The target was the biofilm development protein YmgB/AriR: MQQNTIELDFQTYLQSTGDQYAQEKEVIGIIVKSLIAERGRVTNKAIIMSLIAELESATDIEQLDVLRNCLEIVVGHTPNEDD

The starting binder was an antibody Fv: VH: QVQLQQSGADLVRPGASVKLSCTASGFTPTASYMHWVKQRPEQGLEWIGRIHLGDGDAKYAPKFQDKATLTADTSSNTAYLQLSSLTSEDTAVYYCGRGIMFESWGQGTTLTVSS VL: DIVMTQSQKLMSTSVGDRVSITCKASQIVGIDVAWYQQKPGQSPKPLIYLAKQRYTGVPDRFTGSGSGTDFTLTINNVQSDDLADYFCLQNYYLPYTFGAGTKLELK

Co-folded model of the target and the binder:
């Protein structure tokens, strides 16, 4: 039982959406791989913080829409945990 | 953690210009935006604009387009808000804030425009 | 510009109560709403981002909810230290805009 422990309840949701969120899945996938490579673990809050950082620098309206959709998906599956 | 230190209170006459500063310190902010907000008691908080500390790219709220000029000095992690053609309506506390989520706020700079 | 309306300008409460402060956007802003607390003479203190996520160090009695146009900040078990002004912010569309604030005071 091996892990990079991953809090990815939203992955099940995303699998159920078919093609609807293709770009969002790609963005989240890249962030997850980067976090695993950098930290050995990924949490939903870390994904949120990475998305916020990208949102700050985005200027393209399509990119903004994708990033905001990503945030809505991940935040919707992220309860406030003890911090 | 980022700390934001703003320049001290200022008293200026109508018609003048003023340049307010906000310096970020602490752990390294590699690429980030500094935001500026105006607060008056009856008017609440108003977003003035934002500037990227790395490349100086700035955007403004329409009502501040002809009043405010944002600049940055990357080497000192300092953002500047210049206000021109000052009137009594510019009397306010001005805050800087870091990041689109305003996760850090400066202590505020009180500007008084008066005789 | 997106107007953020906080219809309650003043709310009176007692220690231990549950209060809800509302904020309504004039158009859809997704979850791009944040909440701030401000006490007299102080800068705003961040409470909530992305409609419901608490900043580190914010007590769990503060909860945010909502999406689209209707947002709520709920304070459970109000403490005397919670007596302050509360503002929402939308950061979905430029220019970013704040609600006019809701003052929470002891009754």

The site was mostly helical, running from K45 through I48, M49 and I52 to E56 and S57, then from R68 through E72 and V75 into a loop bearing T78 and N80. At the start, the heavy chain gathered around E56, while the light chain covered I52 and V75 and reached R68. I will prefix binder residues with H: or L: and leave target residues bare, numbering each chain sequentially rather than by an antibody scheme. Every structure and binding outcome here came from computer prediction, not from measurement.

Variant 1 combined L:G30Y and L:Y49W, and was a far poorer predicted binder than the starting design, our first incumbent. L:G30 had only grazed E72, while the framework residue L:Y49 had rested on I52. The model could not place the variant reliably, so there were no new contacts to read. Both mutations added bulk, and crowding was a plausible cause.

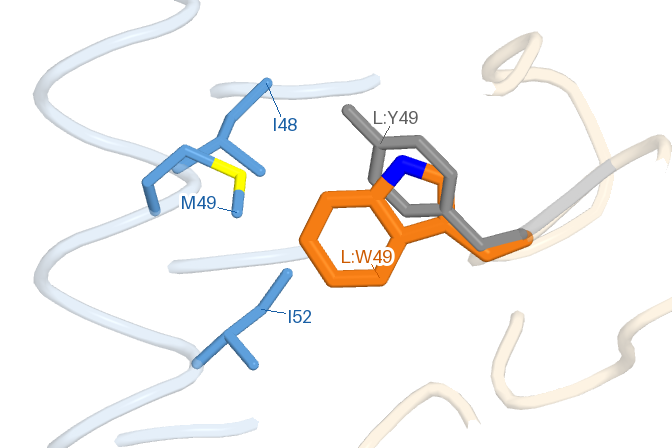
L:Y49W near I48, M49 and I52, overlaid on the incumbent's pose, with the old side chain gray, the new one orange and target residues blue. Throughout, dashed lines are the polar contacts of just the one model drawn; a bond that most other predictions lack is treated as absent in the text.

Variant 2 carried H:Y33H, H:G99A and L:L50R, and predicted affinity fell sharply. H:Y33 had lain against E56 and S57, H:G99 had brushed E56, and L:L50 had packed against I52 and V75. No dependable complex emerged. Putting a charged arginine where leucine had met two nonpolar side chains looked costly, though the three mutations could not be separated.

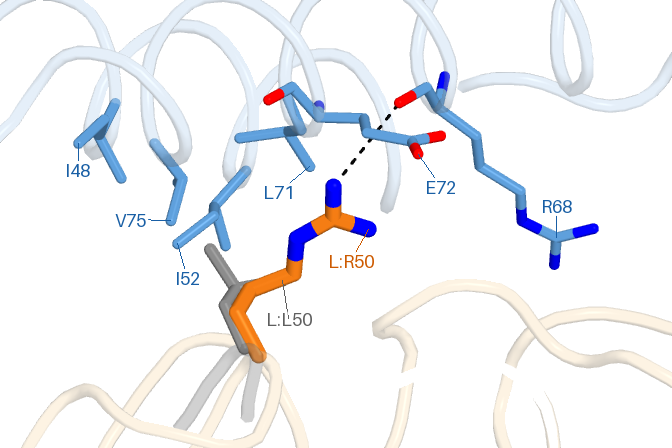
L:L50R with target residues I48, I52, R68, L71, E72 and V75.

With H:Y33W, H:R50V and H:G99Y, variant 3 was also a much poorer predicted binder. All three original residues had bordered E56, the arginine and glycine only lightly. The variant's position on the target was uncertain. It may have asked too much of one corner, adding two large aromatics while removing a positive charge near the glutamate.

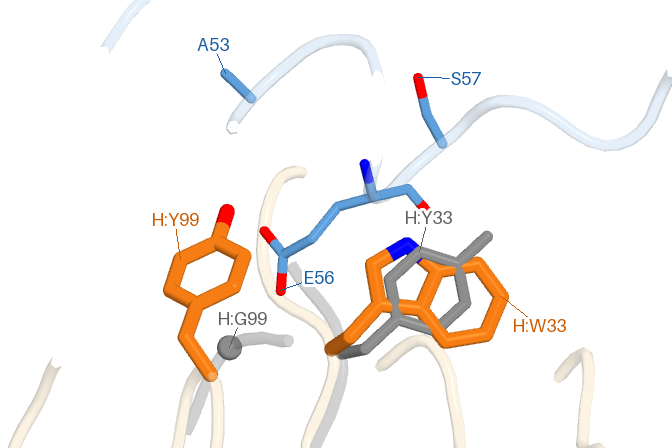
H:Y33W and H:G99Y near A53, E56 and S57, overlaid on the incumbent's pose.

Variant 4 brought H:I100T, L:G30N and L:L50Y, and predicted affinity dropped steeply. H:I100, in CDR-H3, had packed against L55 and E56 and hydrogen-bonded to E56 through its backbone. Threonine kept the branched shape but added polarity, tyrosine enlarged the residue facing I52 and V75, and asparagine replaced a flexible glycine near E72. Without a trustworthy pose, any of them could have been responsible.

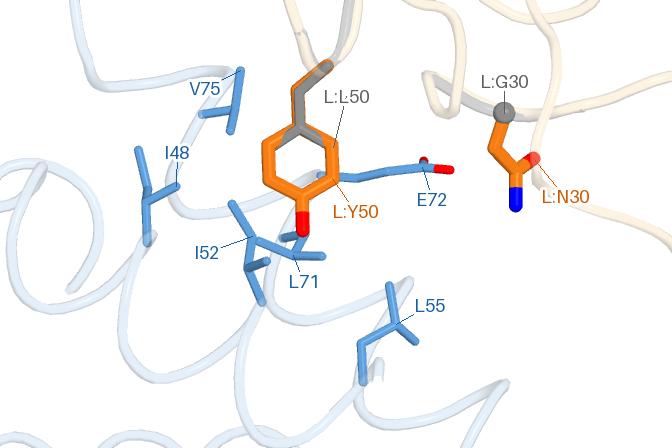
L:L50Y and L:G30N near I48, I52, L55, L71, E72 and V75, overlaid on the incumbent's pose.

H:I100Y and L:Q53A made variant 5 a far poorer predicted binder. L:Q53, in CDR-L2, had touched V75 and hydrogen-bonded to the backbone of T78. Alanine could make no such side-chain bond, and tyrosine may have been too large for the space beside L55 and E56. These remained inferences, since the modelled complex was unreliable.

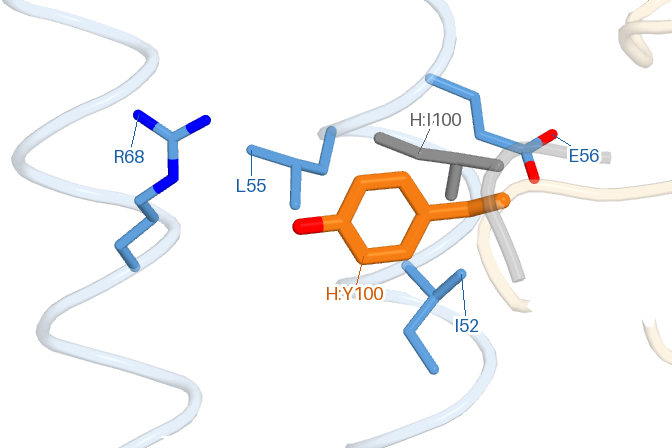
H:I100Y with target residues I52, L55, E56 and R68.

In variant 6, the mutations were H:I100T, L:I31F and L:Y49E, and predicted affinity again fell a long way. L:I31 had sat against E72 and V75, where a phenyl ring might not fit. Glutamate in place of L:Y49 would have offered a charge to the nonpolar I52. The variant found no convincing placement, and its threonine was again confounded with other changes.

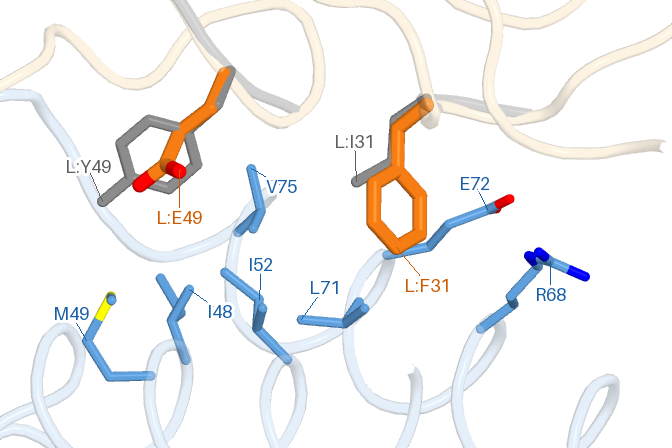
L:I31F and L:Y49E near I48, M49, I52, R68, L71, E72 and V75, overlaid on the incumbent's pose.

Variant 7 introduced two aspartates, H:I100D and L:L50D, and was a much poorer predicted binder. It gave no credible pose, but the old contacts suggested two problems. One aspartate would have sat beside the like charge of E56. The other would have faced I52 and V75, which could not repay a carboxylate for the water it shed.

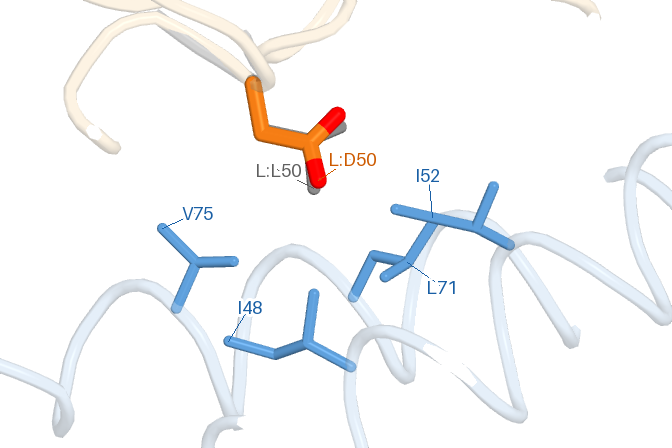
L:L50D near I48, I52, L71 and V75, overlaid on the incumbent's pose.

For variant 8, L:I31Y with L:Y92N, predicted affinity was far lower. L:Y92, in CDR-L3, had packed against R68 and made a backbone hydrogen bond to it. Asparagine offered much less surface to that long side chain, while another aromatic replaced L:I31 beside E72 and V75. The pose was too uncertain to tell which mattered.

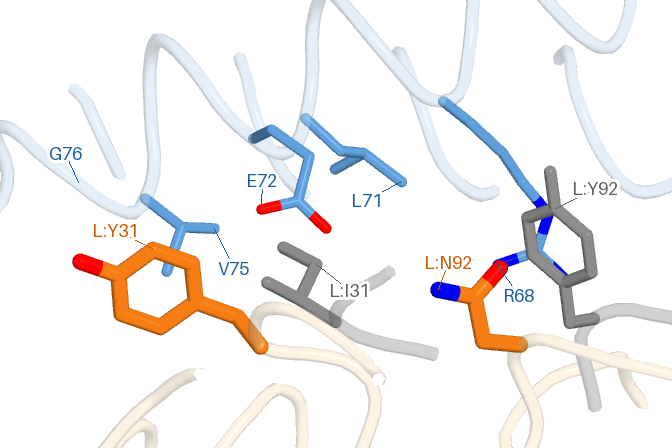
L:I31Y and L:Y92N with target residues R68, L71, E72, V75 and G76.

Variant 9 paired H:I100A with L:D32A and was a far poorer predicted binder. L:D32 had formed a salt bridge with R68, which alanine could not supply, and shortening H:I100 removed most of the side chain that had met L55 and E56. The model settled on no reliable arrangement, perhaps because both chains had lost some grip at once.

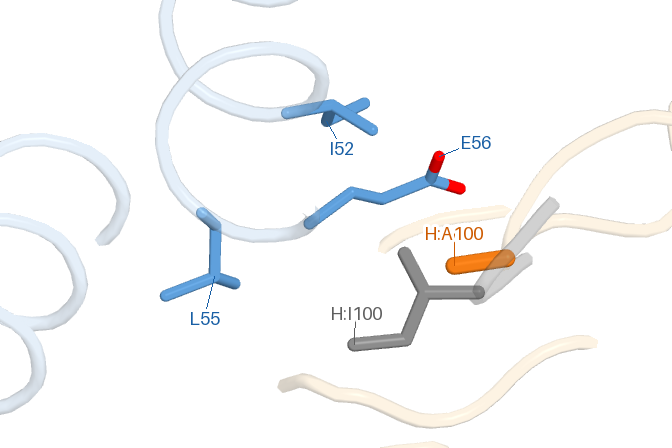
H:I100A with target residues I52, L55 and E56.

Variant 10 carried H:Y33S and H:I100V, and predicted affinity was essentially unchanged. H:S33 gave up the tyrosine's packing against E56 and S57, but hydrogen-bonded to E56 through both side chain and backbone. H:V100 kept its packing and backbone bond with E56 while losing L55. Elsewhere, H:H52 gained a bond to the backbone of E56, and L:K52 one to that of T78. New hydrogen bonds seemed to balance lost packing, and the starting design remained the incumbent.

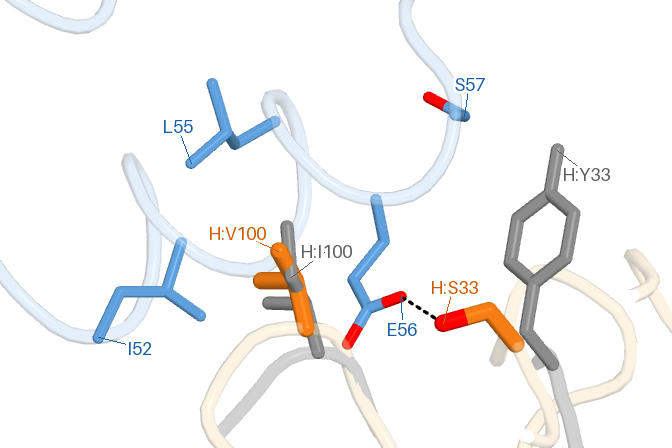
H:I100V and H:Y33S with target residues I52, L55, E56 and S57.

Variant 11, with H:H52Q and L:Q53M, was a better predicted binder and became the incumbent. Neither histidine nor glutamine at H:52 made a steady target contact. L:M53 lost the glutamine's hydrogen bond to T78, but packed against K45, I48, V75 and T78, while L:K52 picked up a bond to the T78 backbone. A flexible, nonpolar side chain seemed to suit this largely hydrophobic patch. The contacts pointed to methionine, although neither mutation was tested alone.

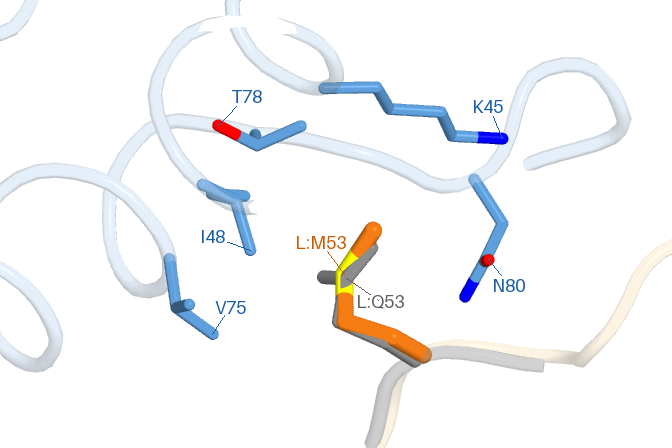
L:Q53M with target residues K45, I48, V75, T78 and N80.

On that background, variant 12 added H:Y33S, H:I100V and L:Y92R, and predicted affinity rose, making it the new incumbent. H:S33 again traded packing for hydrogen bonds to E56, H:V100 preserved the isoleucine's contacts with E56, and H:Q52 now bonded to that residue's backbone. L:R92 lost the tyrosine's backbone bond to R68, but still packed against it and formed a salt bridge with E72. L:D32 also gained packing against R68.

There were apparent costs: H:H35 lost a hydrogen bond to E56, L:M53 lost touch with K45, and H:E103 came close to the like charge of E56. Because the heavy-chain pair had been neutral in variant 10, the new salt bridge was an attractive explanation for the gain. The background had changed too, however, so the arginine's effect was not isolated.

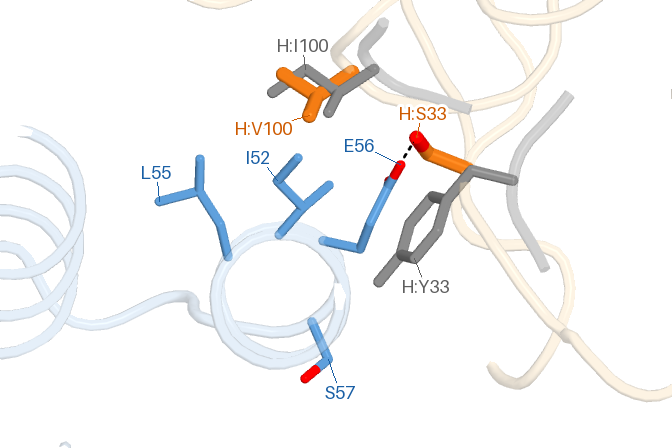
H:I100V and H:Y33S on the variant 11 background, with target residues I52, L55, E56 and S57.

H:S32E and H:V100K gave variant 13, a much poorer predicted binder than the incumbent. H:S32 had skimmed E56, and the glutamate made no steady contact. H:K100 retained the backbone bond and packed against I52 and E56, but formed no salt bridge. Although H:E103 moved clear of E56, L:D32 lost both its packing and its salt bridge with R68, and L:R92 now lay near that same positive charge. Heavy-chain changes had apparently unsettled the light chain's charge pairing.

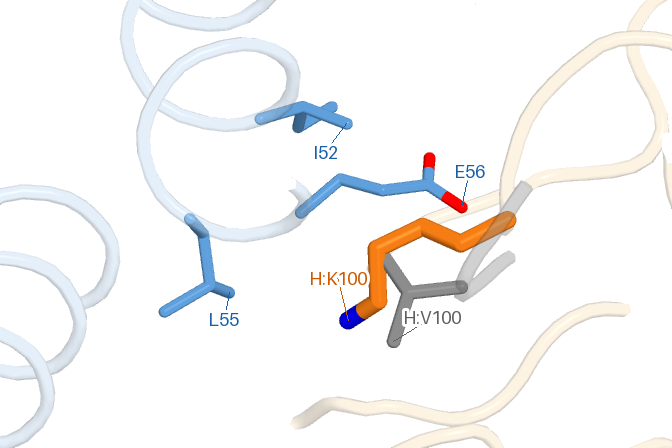
H:V100K with target residues I52, L55 and E56.

Variant 14 combined H:S32A, H:E103K and L:R92D, and predicted affinity fell heavily. H:S32 had contributed little contact, and lysine at H:103 might have relieved the repulsion with E56. Aspartate at L:92, however, replaced the partner of E72 with a like charge. That was a plausible culprit, but no dependable pose was available to check it.

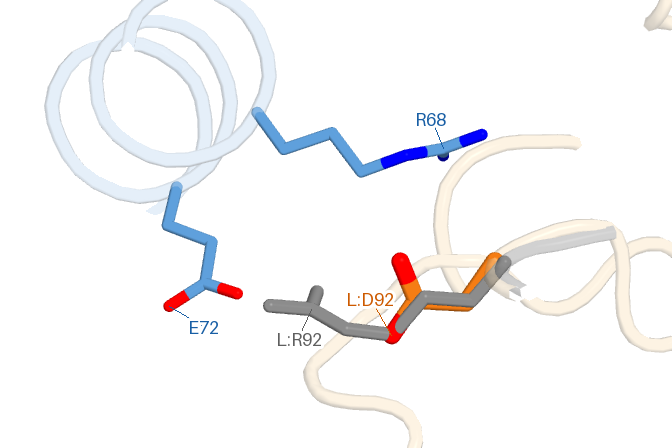
L:R92D near R68 and E72, overlaid on the incumbent's pose.

With H:Q52D, H:G99D and L:Y96F, variant 15 was a far poorer predicted binder. H:D52 lost the glutamine's bond to the E56 backbone, and L:F96 lost the tyrosine's faint contact with R68. H:D99 pressed against E56, carboxylate beside carboxylate, where glycine had hardly touched it. H:E103 no longer lay close to E56, but the closer clash and lost hydrogen bond probably outweighed that relief.

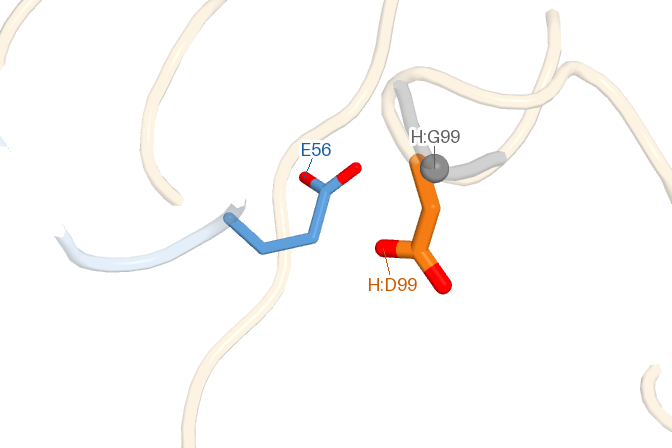
H:G99D with target residue E56.

The best design overall was therefore variant 12, carrying H:Y33S, H:H52Q, H:I100V, L:Q53M and L:Y92R. It was a far better predicted binder than the starting design, though its modelled interface was only moderately confident.

Its sequence was: VH: QVQLQQSGADLVRPGASVKLSCTASGFTPTASSMHWVKQRPEQGLEWIGRIQLGDGDAKYAPKFQDKATLTADTSSNTAYLQLSSLTSEDTAVYYCGRGVMFESWGQGTTLTVSS VL: DIVMTQSQKLMSTSVGDRVSITCKASQIVGIDVAWYQQKPGQSPKPLIYLAKMRYTGVPDRFTGSGSGTDFTLTINNVQSDDLADYFCLQNRYLPYTFGAGTKLELK

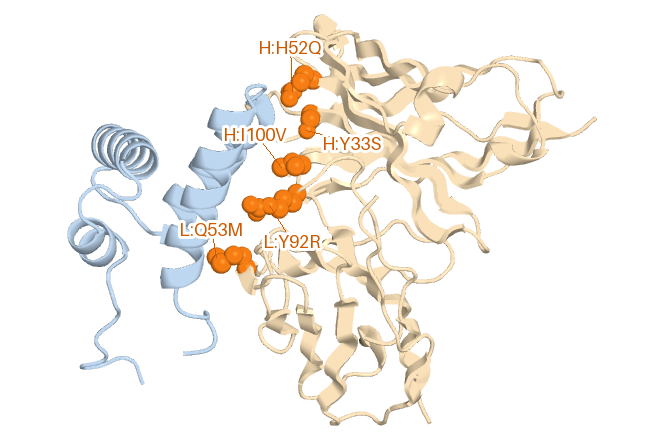
The whole final complex, with the target pale blue, the binder pale orange and side chains that differ from the start as orange spheres.

So what did this target want? Around E56, the predictions favored hydrogen-bonding partners, supplied by a small serine at H:33, glutamine at H:52 and the backbone of H:100, whose side chain was best kept as valine or isoleucine. Across I48, M49, I52, L71 and V75, they favored a largely nonpolar cover of H:M101, L:I31, L:Y49, L:L50 and L:M53, with L:K52 bonding to the backbone of V75 and T78. At R68 and E72, they favored complementary charges: aspartate at L:32 and arginine at L:92.

The predictions disfavored variants that put extra acids beside E56 or E72, charges against the hydrophobic patch, or larger aromatics into the existing interface, as well as those that lost the salt bridge to R68. Every variant changed several residues at once, so these were patterns across combinations, with each single substitution still to be tested.